The target is a DUF3037 domain-containing protein.

Target sequence: MTTATPSLLGFDYALLRAVPRVDRSERINVGALLYCPGADFLGAAIHVDADRLRALDPDIDIEMVTAALDTIRAVCAGGPEGGPAGSGTRGARFGWLTAPRSTVIQTSPVHGGLTTDPAAELKRLMGRLVH

Starting minibinder sequence: HLKKLSEKELKKYLRGAEYLYDMYVMGVKFAEKEILKNLKEKGNPSEEDRKEAKEEIKEAQKAWEEWFKEQMEKLFEKYFLEKN

Computed backbone of the complex, before any changes:
Amino acid sequence: MTTATPSLLGFDYALLRAVPRVDRSERINVGALLYCPGADFLGAAIHVDADRLRALDPDIDIEMVTAALDTIRAVCAGGPEGGPAGSGTRGARFGWLTAPRSTVIQTSPVHGGLTTDPAAELKRLMGRLVH
Amino acid sequence: HLKKLSEKELKKYLRGAEYLYDMYVMGVKFAEKEILKNLKEKGNPSEEDRKEAKEEIKEAQKAWEEWFKEQMEKLFEKYFLEKN
């Protein structure tokens, strides 16, 4: 038994999904959110493929999708750019970000995992589930 | 001068409004939930604790309402005033 082991930390994550036509329930992964309270980490990563979105809805407002995702990133960072949501604790902000919605940007259900490096884990999730 | 919107432009505006409204409604809901959760974590909240929680909820509602108004004004400008 060692006295200095890399911390294995619990995290929660959710995918960010663009839903161009809510009535059709078709969705494209456009990012991920990761919350790791043990590392004091709340992060977002975003990747938008405009051609795929337009294939589902030729009239989609890409600027609005991008602005919505930029707001999500600002809420993760905290502060006034995220509006009132940006002023809460990281846990509260993650809860708000992952609430069920029926709008153009939604999240997947929250999933759990273990990691020693939440920033690296967010990158791995992006490569596996979004790209 | 106010811009007349095509049916497609109106649909985009309404989708944006729906998004902003959802953010507003859910923002208030989650602020209330968090405030009430903190109140319960005290174990035996006093009358003053409950009064403070009510005031915090009102303040959160006001902040989200002001944010929603500001965002709706920006959306209106985007679709009706600033794009030609």

All structures and binding outcomes described here come from computation, and none has been measured.

The first trial combines Glu18Pro and Met26Leu in the binder's first helix, and is computed to be unfavorable against the starting design, our initial reference. Glu18 only grazes the target's Thr103, while Met26 lightly touches its Trp96, Ala99, Pro100 and Arg101. The variant cannot be placed reliably on the target. Proline lacks the backbone NH a helix needs, which makes it the natural suspect, but the two edits are not separated, and both are dropped.

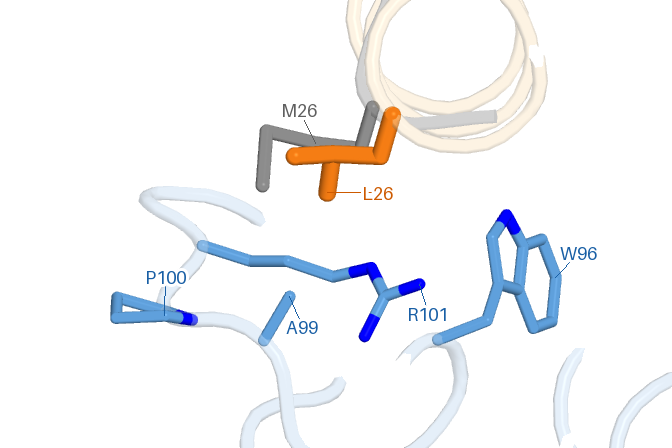
Met26Leu, with the old side chain in gray, the new one in orange, and the target's Trp96, Ala99, Pro100 and Arg101 in blue. Here and below, any dashes link polar atoms that lie close in one sampled model; the discussion ignores those that don't recur across predictions.

Glu77Ile, in the binder's second helix, is computed to be neutral. Neither side chain makes a persistent contact with the target, so trading a charge for a branched hydrocarbon presumably goes unnoticed at the interface. Glu77 stays.

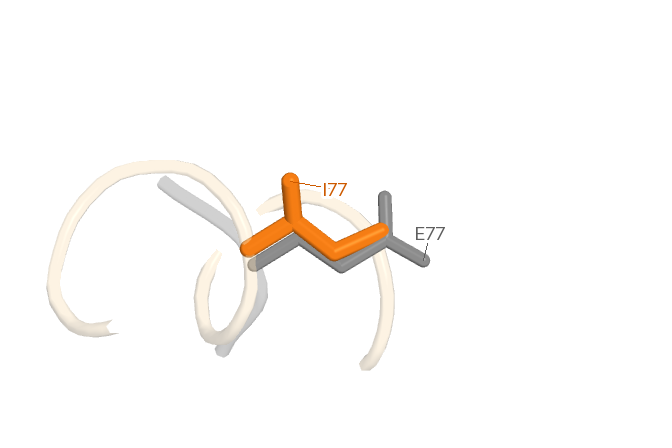
Glu77Ile, with no target residue near enough to be drawn.

The third trial, Lys78Arg, makes essentially no computed difference. Lys78, on the second helix, already forms salt bridges with the target's Asp61 and Glu63. Arginine keeps both and also leans against Glu63, while the binder's Lys12 loses its packing against Asp61. Either positive side chain seems to suit this acidic patch, and the reference keeps lysine.

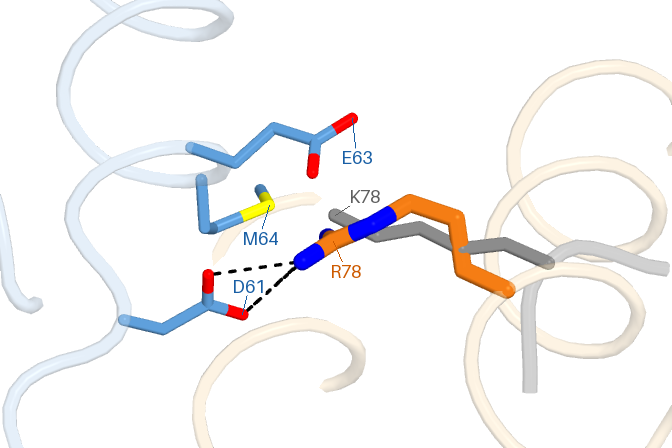
Lys78Arg beside the target's Asp61, Glu63 and Met64.

Back on the first helix, Arg15Leu is computed to be unfavorable. The arginine hydrogen-bonds to the target backbone at Val19 and Pro20, which a leucine side chain cannot do, and the variant has no well-defined binding mode. The likely reading is that this long hydrogen-bond donor helps locate the helix on the target. Arg15 is retained.

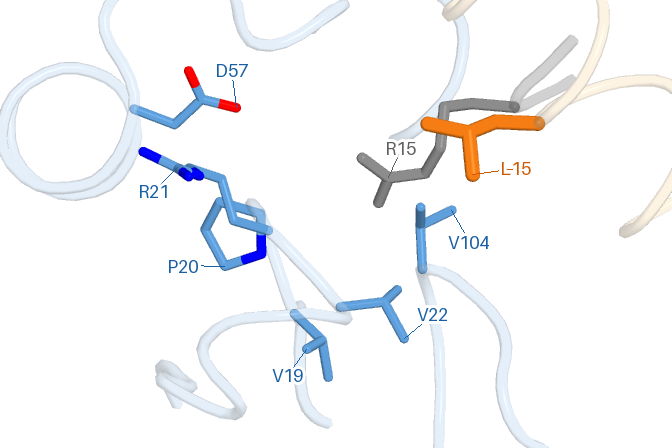
Arg15Leu with the target's Val19, Pro20, Arg21, Val22, Asp57 and Val104.

Together, Lys8Arg and Ala63Leu are computed to be neutral. Near the start of the first helix, Arg8 reproduces the lysine's packing and salt bridge with the target's Asp59. On the second helix, Leu63 only brushes the target's Pro84, as the alanine does. The larger side chains find nothing new, and neither is carried forward.

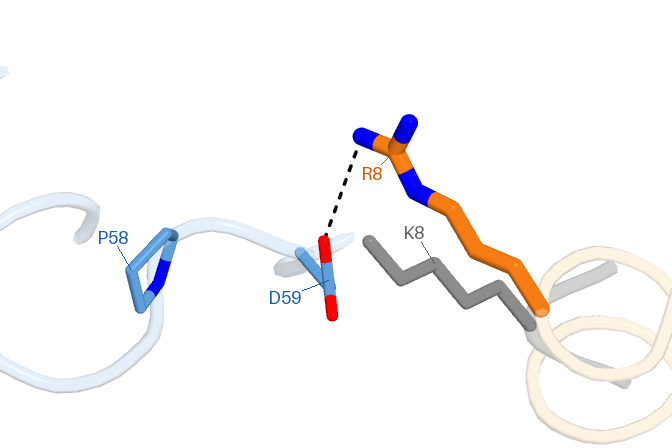
Lys8Arg next to the target's Pro58 and Asp59.

The sixth trial pairs Arg15Tyr with Met23Leu and is computed to be unfavorable. It alters two first-helix contacts at once: Arg15's hydrogen bonds to the target backbone and Met23's packing against the target's Trp96. No dependable pose emerges. Loss of the arginine could explain both this result and Arg15Leu, though the branched Leu23 may also fit less well than a flexible methionine. The reference is unchanged.

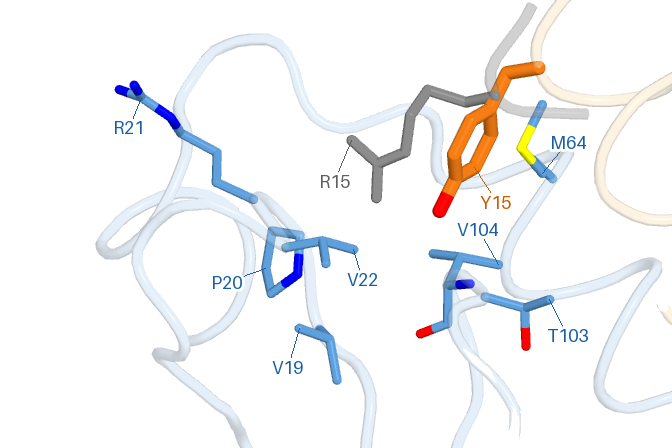
Arg15Tyr among the target's Val19, Pro20, Arg21, Val22, Met64, Thr103 and Val104.

For Gly27Leu with Trp64Met, the computed outcome is unfavorable. Both positions face the target's Trp96: Gly27 just reaches it from the first helix, and Trp64, from the second, rests against it and the target's Pro84 and Ala85. The variant has no convincing placement. Leucine may crowd the space beside Trp96, or methionine may be a poor substitute for a broad aromatic ring, and this trial cannot say which. Both edits are discarded.

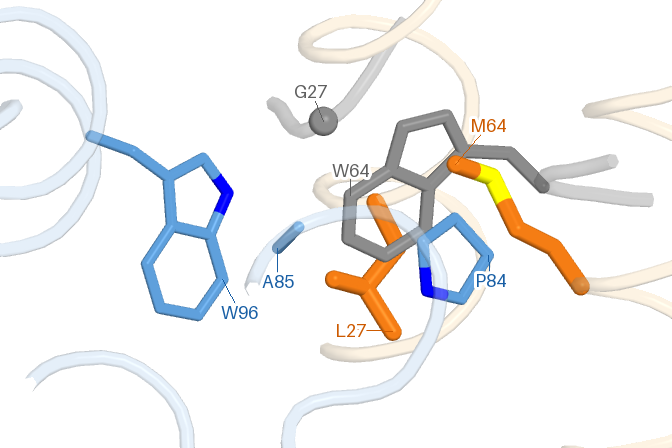
Trp64Met and Gly27Leu around the target's Pro84, Ala85 and Trp96.

Tyr19Lys is computed to be unfavorable as well. The tyrosine, midway along the first helix, lies against the target's Ala68, and with lysine there the binder's position becomes uncertain. A flexible, charged chain is probably a poor match for a small nonpolar surface that a ring can cover, so Tyr19 remains.

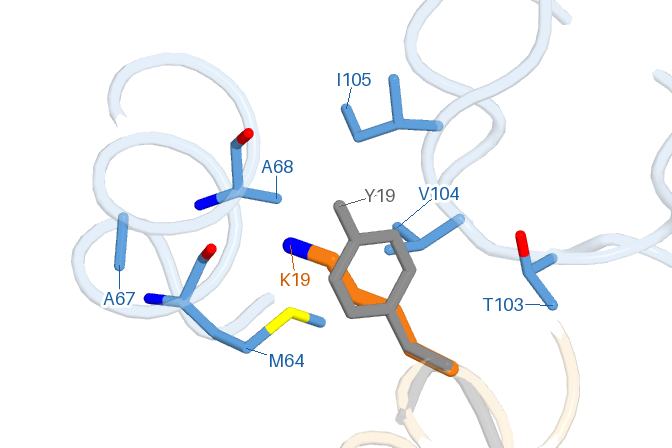
Tyr19Lys, laid onto the earlier design's pose, with the target's Met64, Ala67, Ala68, Thr103, Val104 and Ile105.

In the ninth trial, Gly16Arg is computed to be favorable. This first-helix glycine hardly touches the target's Met64, whereas arginine packs against it and forms salt bridges with the target's Asp61 and Glu63. The binder's Tyr19 now reaches Met64 too. In exchange, the binder's Lys8 loses its packing and salt bridge with the target's Asp59, and the binder's Asp22 stops packing against the target's Arg101. The net gain plausibly comes from one side chain offering an aliphatic stem to the methionine and a charged tip to the two carboxylates. This design becomes the reference.

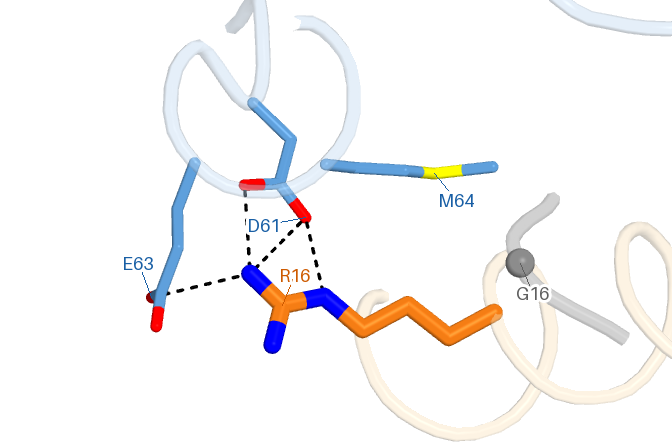
Gly16Arg with the target's Asp61, Glu63 and Met64.

Glu34Tyr, farther along the first helix, is computed to be neutral. Glu34 touches the target's Ala92 in the starting design but has no lasting contact in the present reference. Tyrosine does lie against Ala92, yet that small patch apparently adds too little to matter here, and the edit is not kept.

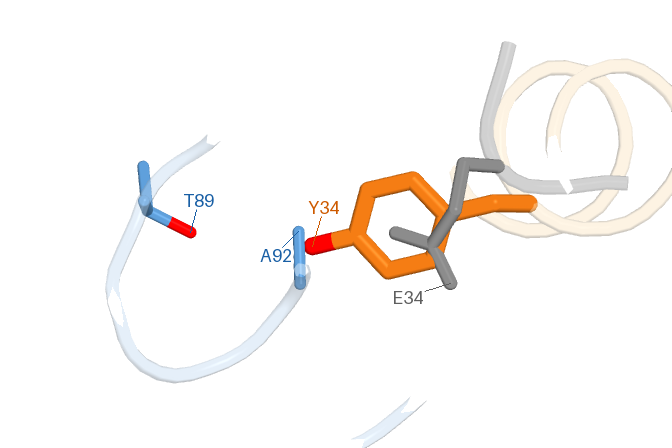
Glu34Tyr near the target's Thr89 and Ala92.

With Lys12His, the computed outcome is again about level with the reference. Lys12, on the first helix, rests against the target's Asp61; histidine does the same and adds a hydrogen bond to the target backbone at Asp59. The binder's Asp22 and Phe30 also gain packing against the target's Thr103 and Ala92, respectively. The contacts do not explain why these additions bring no benefit. Lys12 stays.

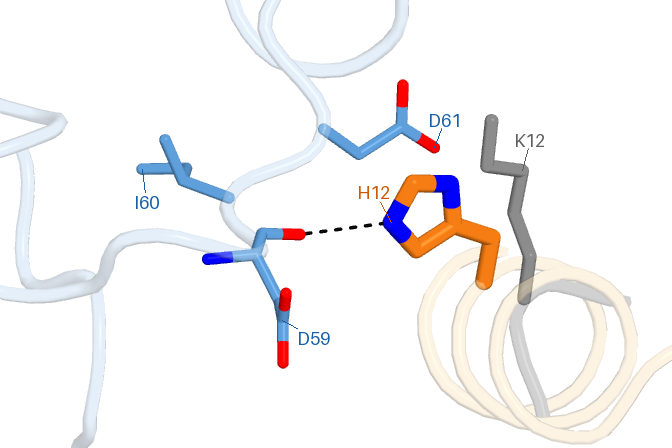
Lys12His beside the target's Asp59, Ile60 and Asp61.

The twelfth trial, Phe30Tyr, is computed to be unfavorable. Either ring, projecting from the first helix, lies against the target's Gly95 and Trp96, and the binder's Asp22 even gains a contact with the target's Thr103, so the contacts offer no clear cause. One possibility is that the added hydroxyl is partly buried without a hydrogen-bond partner. The reference keeps phenylalanine.

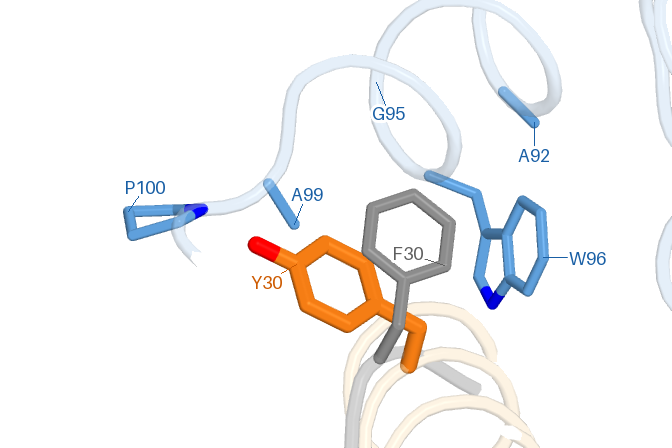
Phe30Tyr with the target's Ala92, Gly95, Trp96, Ala99 and Pro100.

Gly27Ser is computed to be strongly favorable. Where glycine only skims the target's Trp96, serine makes a hydrogen bond to it, and the binder's Met23 gains packing against the target's Thr103. Serine seems small enough to fit while supplying a polar partner to a tryptophan otherwise held by nonpolar contacts. Replacing glycine may also steady the helix. The earlier Gly27Leu result is compatible with a tight space, although a second edit clouds that comparison. Ser27 joins Arg16 in the reference.

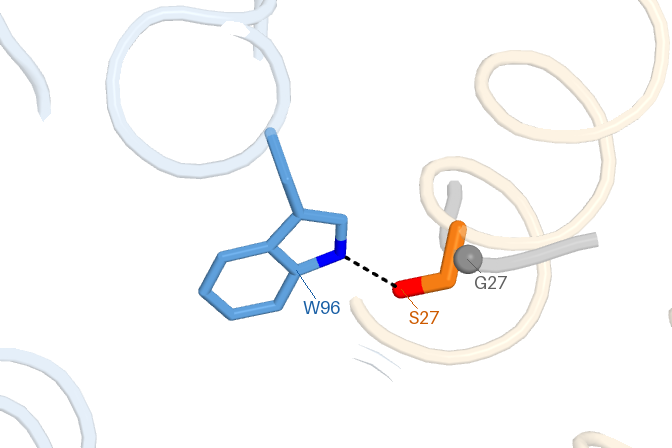
Gly27Ser next to the target's Trp96.

Next, Asp22Lys and Glu34Tyr, both on the first helix, are together computed to be favorable. Asp22, which forms a salt bridge with the target's Arg101 in the starting design, by now only grazes the target's Ser102 and Thr103. The longer Lys22 hydrogen-bonds to the Ser102 backbone and lies along Thr103. Tyr34 again meets the target's Ala92, and the binder's Met26 gains packing against the target's Ala99. Since Glu34Tyr alone is neutral, the lysine looks the likelier contributor, but that test lacks Ser27 and Asp22Lys is not tried alone. Both edits enter the reference.

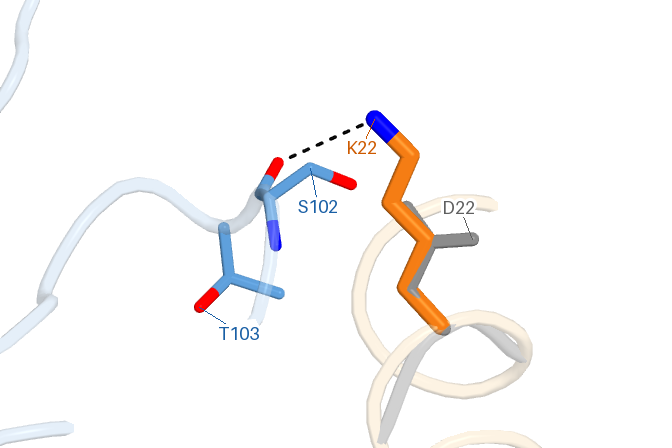
Asp22Lys with the target's Ser102 and Thr103.

Against this reference, Met26Phe is computed to be unfavorable. Met26 reaches from the first helix to the target's Trp96, Ala99 and Arg101, and phenylalanine touches the same residues, so no lost partner accounts for the result. A rigid ring may simply follow this surface less well than a flexible thioether chain. Met26 is kept.

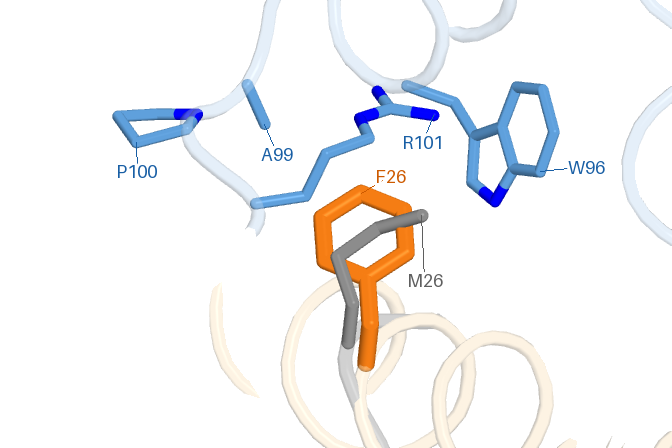
Met26Phe among the target's Trp96, Ala99, Pro100 and Arg101.

On the second helix, Trp64Phe is computed to be neutral. The smaller ring still covers the target's Pro84 and Ala85 but no longer packs against its Trp96, while the binder's Phe30 gains a contact with the target's Ala92. An aromatic face against Pro84 and Ala85 may be most of what this position needs. The reference retains Trp64.

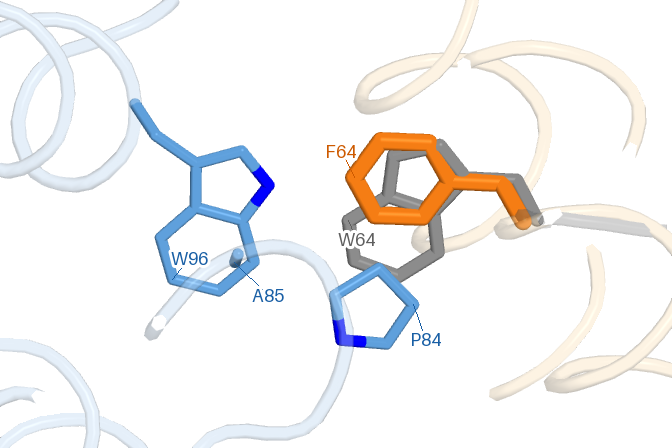
Trp64Phe with the target's Pro84, Ala85 and Trp96.

The best design overall carries Gly16Arg, Asp22Lys, Gly27Ser and Glu34Tyr. It is computed to be far more favorable than the start, and its interface is predicted with confidence.

Final minibinder sequence: HLKKLSEKELKKYLRRAEYLYKMYVMSVKFAEKYILKNLKEKGNPSEEDRKEAKEEIKEAQKAWEEWFKEQMEKLFEKYFLEKN

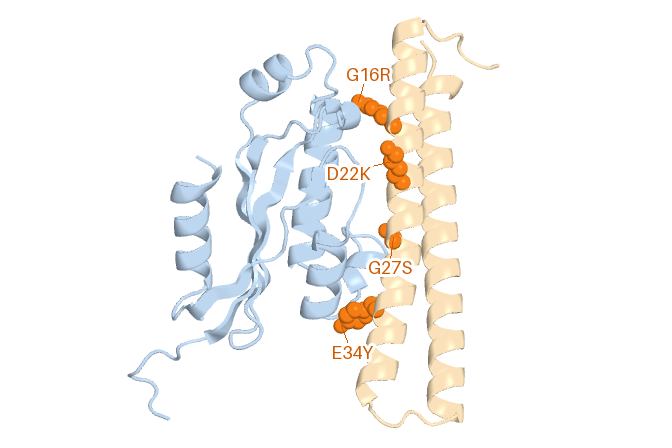
The whole final complex, with the target in pale blue, the binder in pale orange, and the side chains that differ from the start as orange spheres.

The predictions favor a binder that surrounds the target's Trp96 with nonpolar side chains and offers it one small hydrogen-bonding partner. The binder's Met23, Met26, Phe30 and Trp64 supply the packing, and Ser27, the edit with the largest computed gain, supplies the hydrogen bond. Alongside, the binder's Ala63, Trp64 and Trp67 cover the target's Pro84, with phenylalanine serving about as well at position 64.

At the target's Asp61 and Glu63, the predictions favor positive charge: arginine at binder position 16, which also packs against the target's Met64, and lysine or arginine at 78. The binder's Tyr19 lays an aromatic ring over the target's Met64, Ala68 and Thr103. Long hydrogen-bond donors appear to suit the target's loop backbone, with the binder's Lys22 reaching Ser102 and its Arg15, in the final model, reaching Asp59 rather than Val19 and Pro20. The binder's Tyr34 meets the target's Ala92 but shows no benefit alone.

The predictions argue against leucine at binder position 15, lysine at 19, phenylalanine at 26 and tyrosine at 30. Proline at 18, tyrosine at 15 and leucine at 27 are also suspect, though each is seen only alongside another edit. Swaps at positions 8, 12, 63 and 77 change little, and the clearest predicted gains come from giving an interface glycine a side chain matched to the target chemistry in front of it.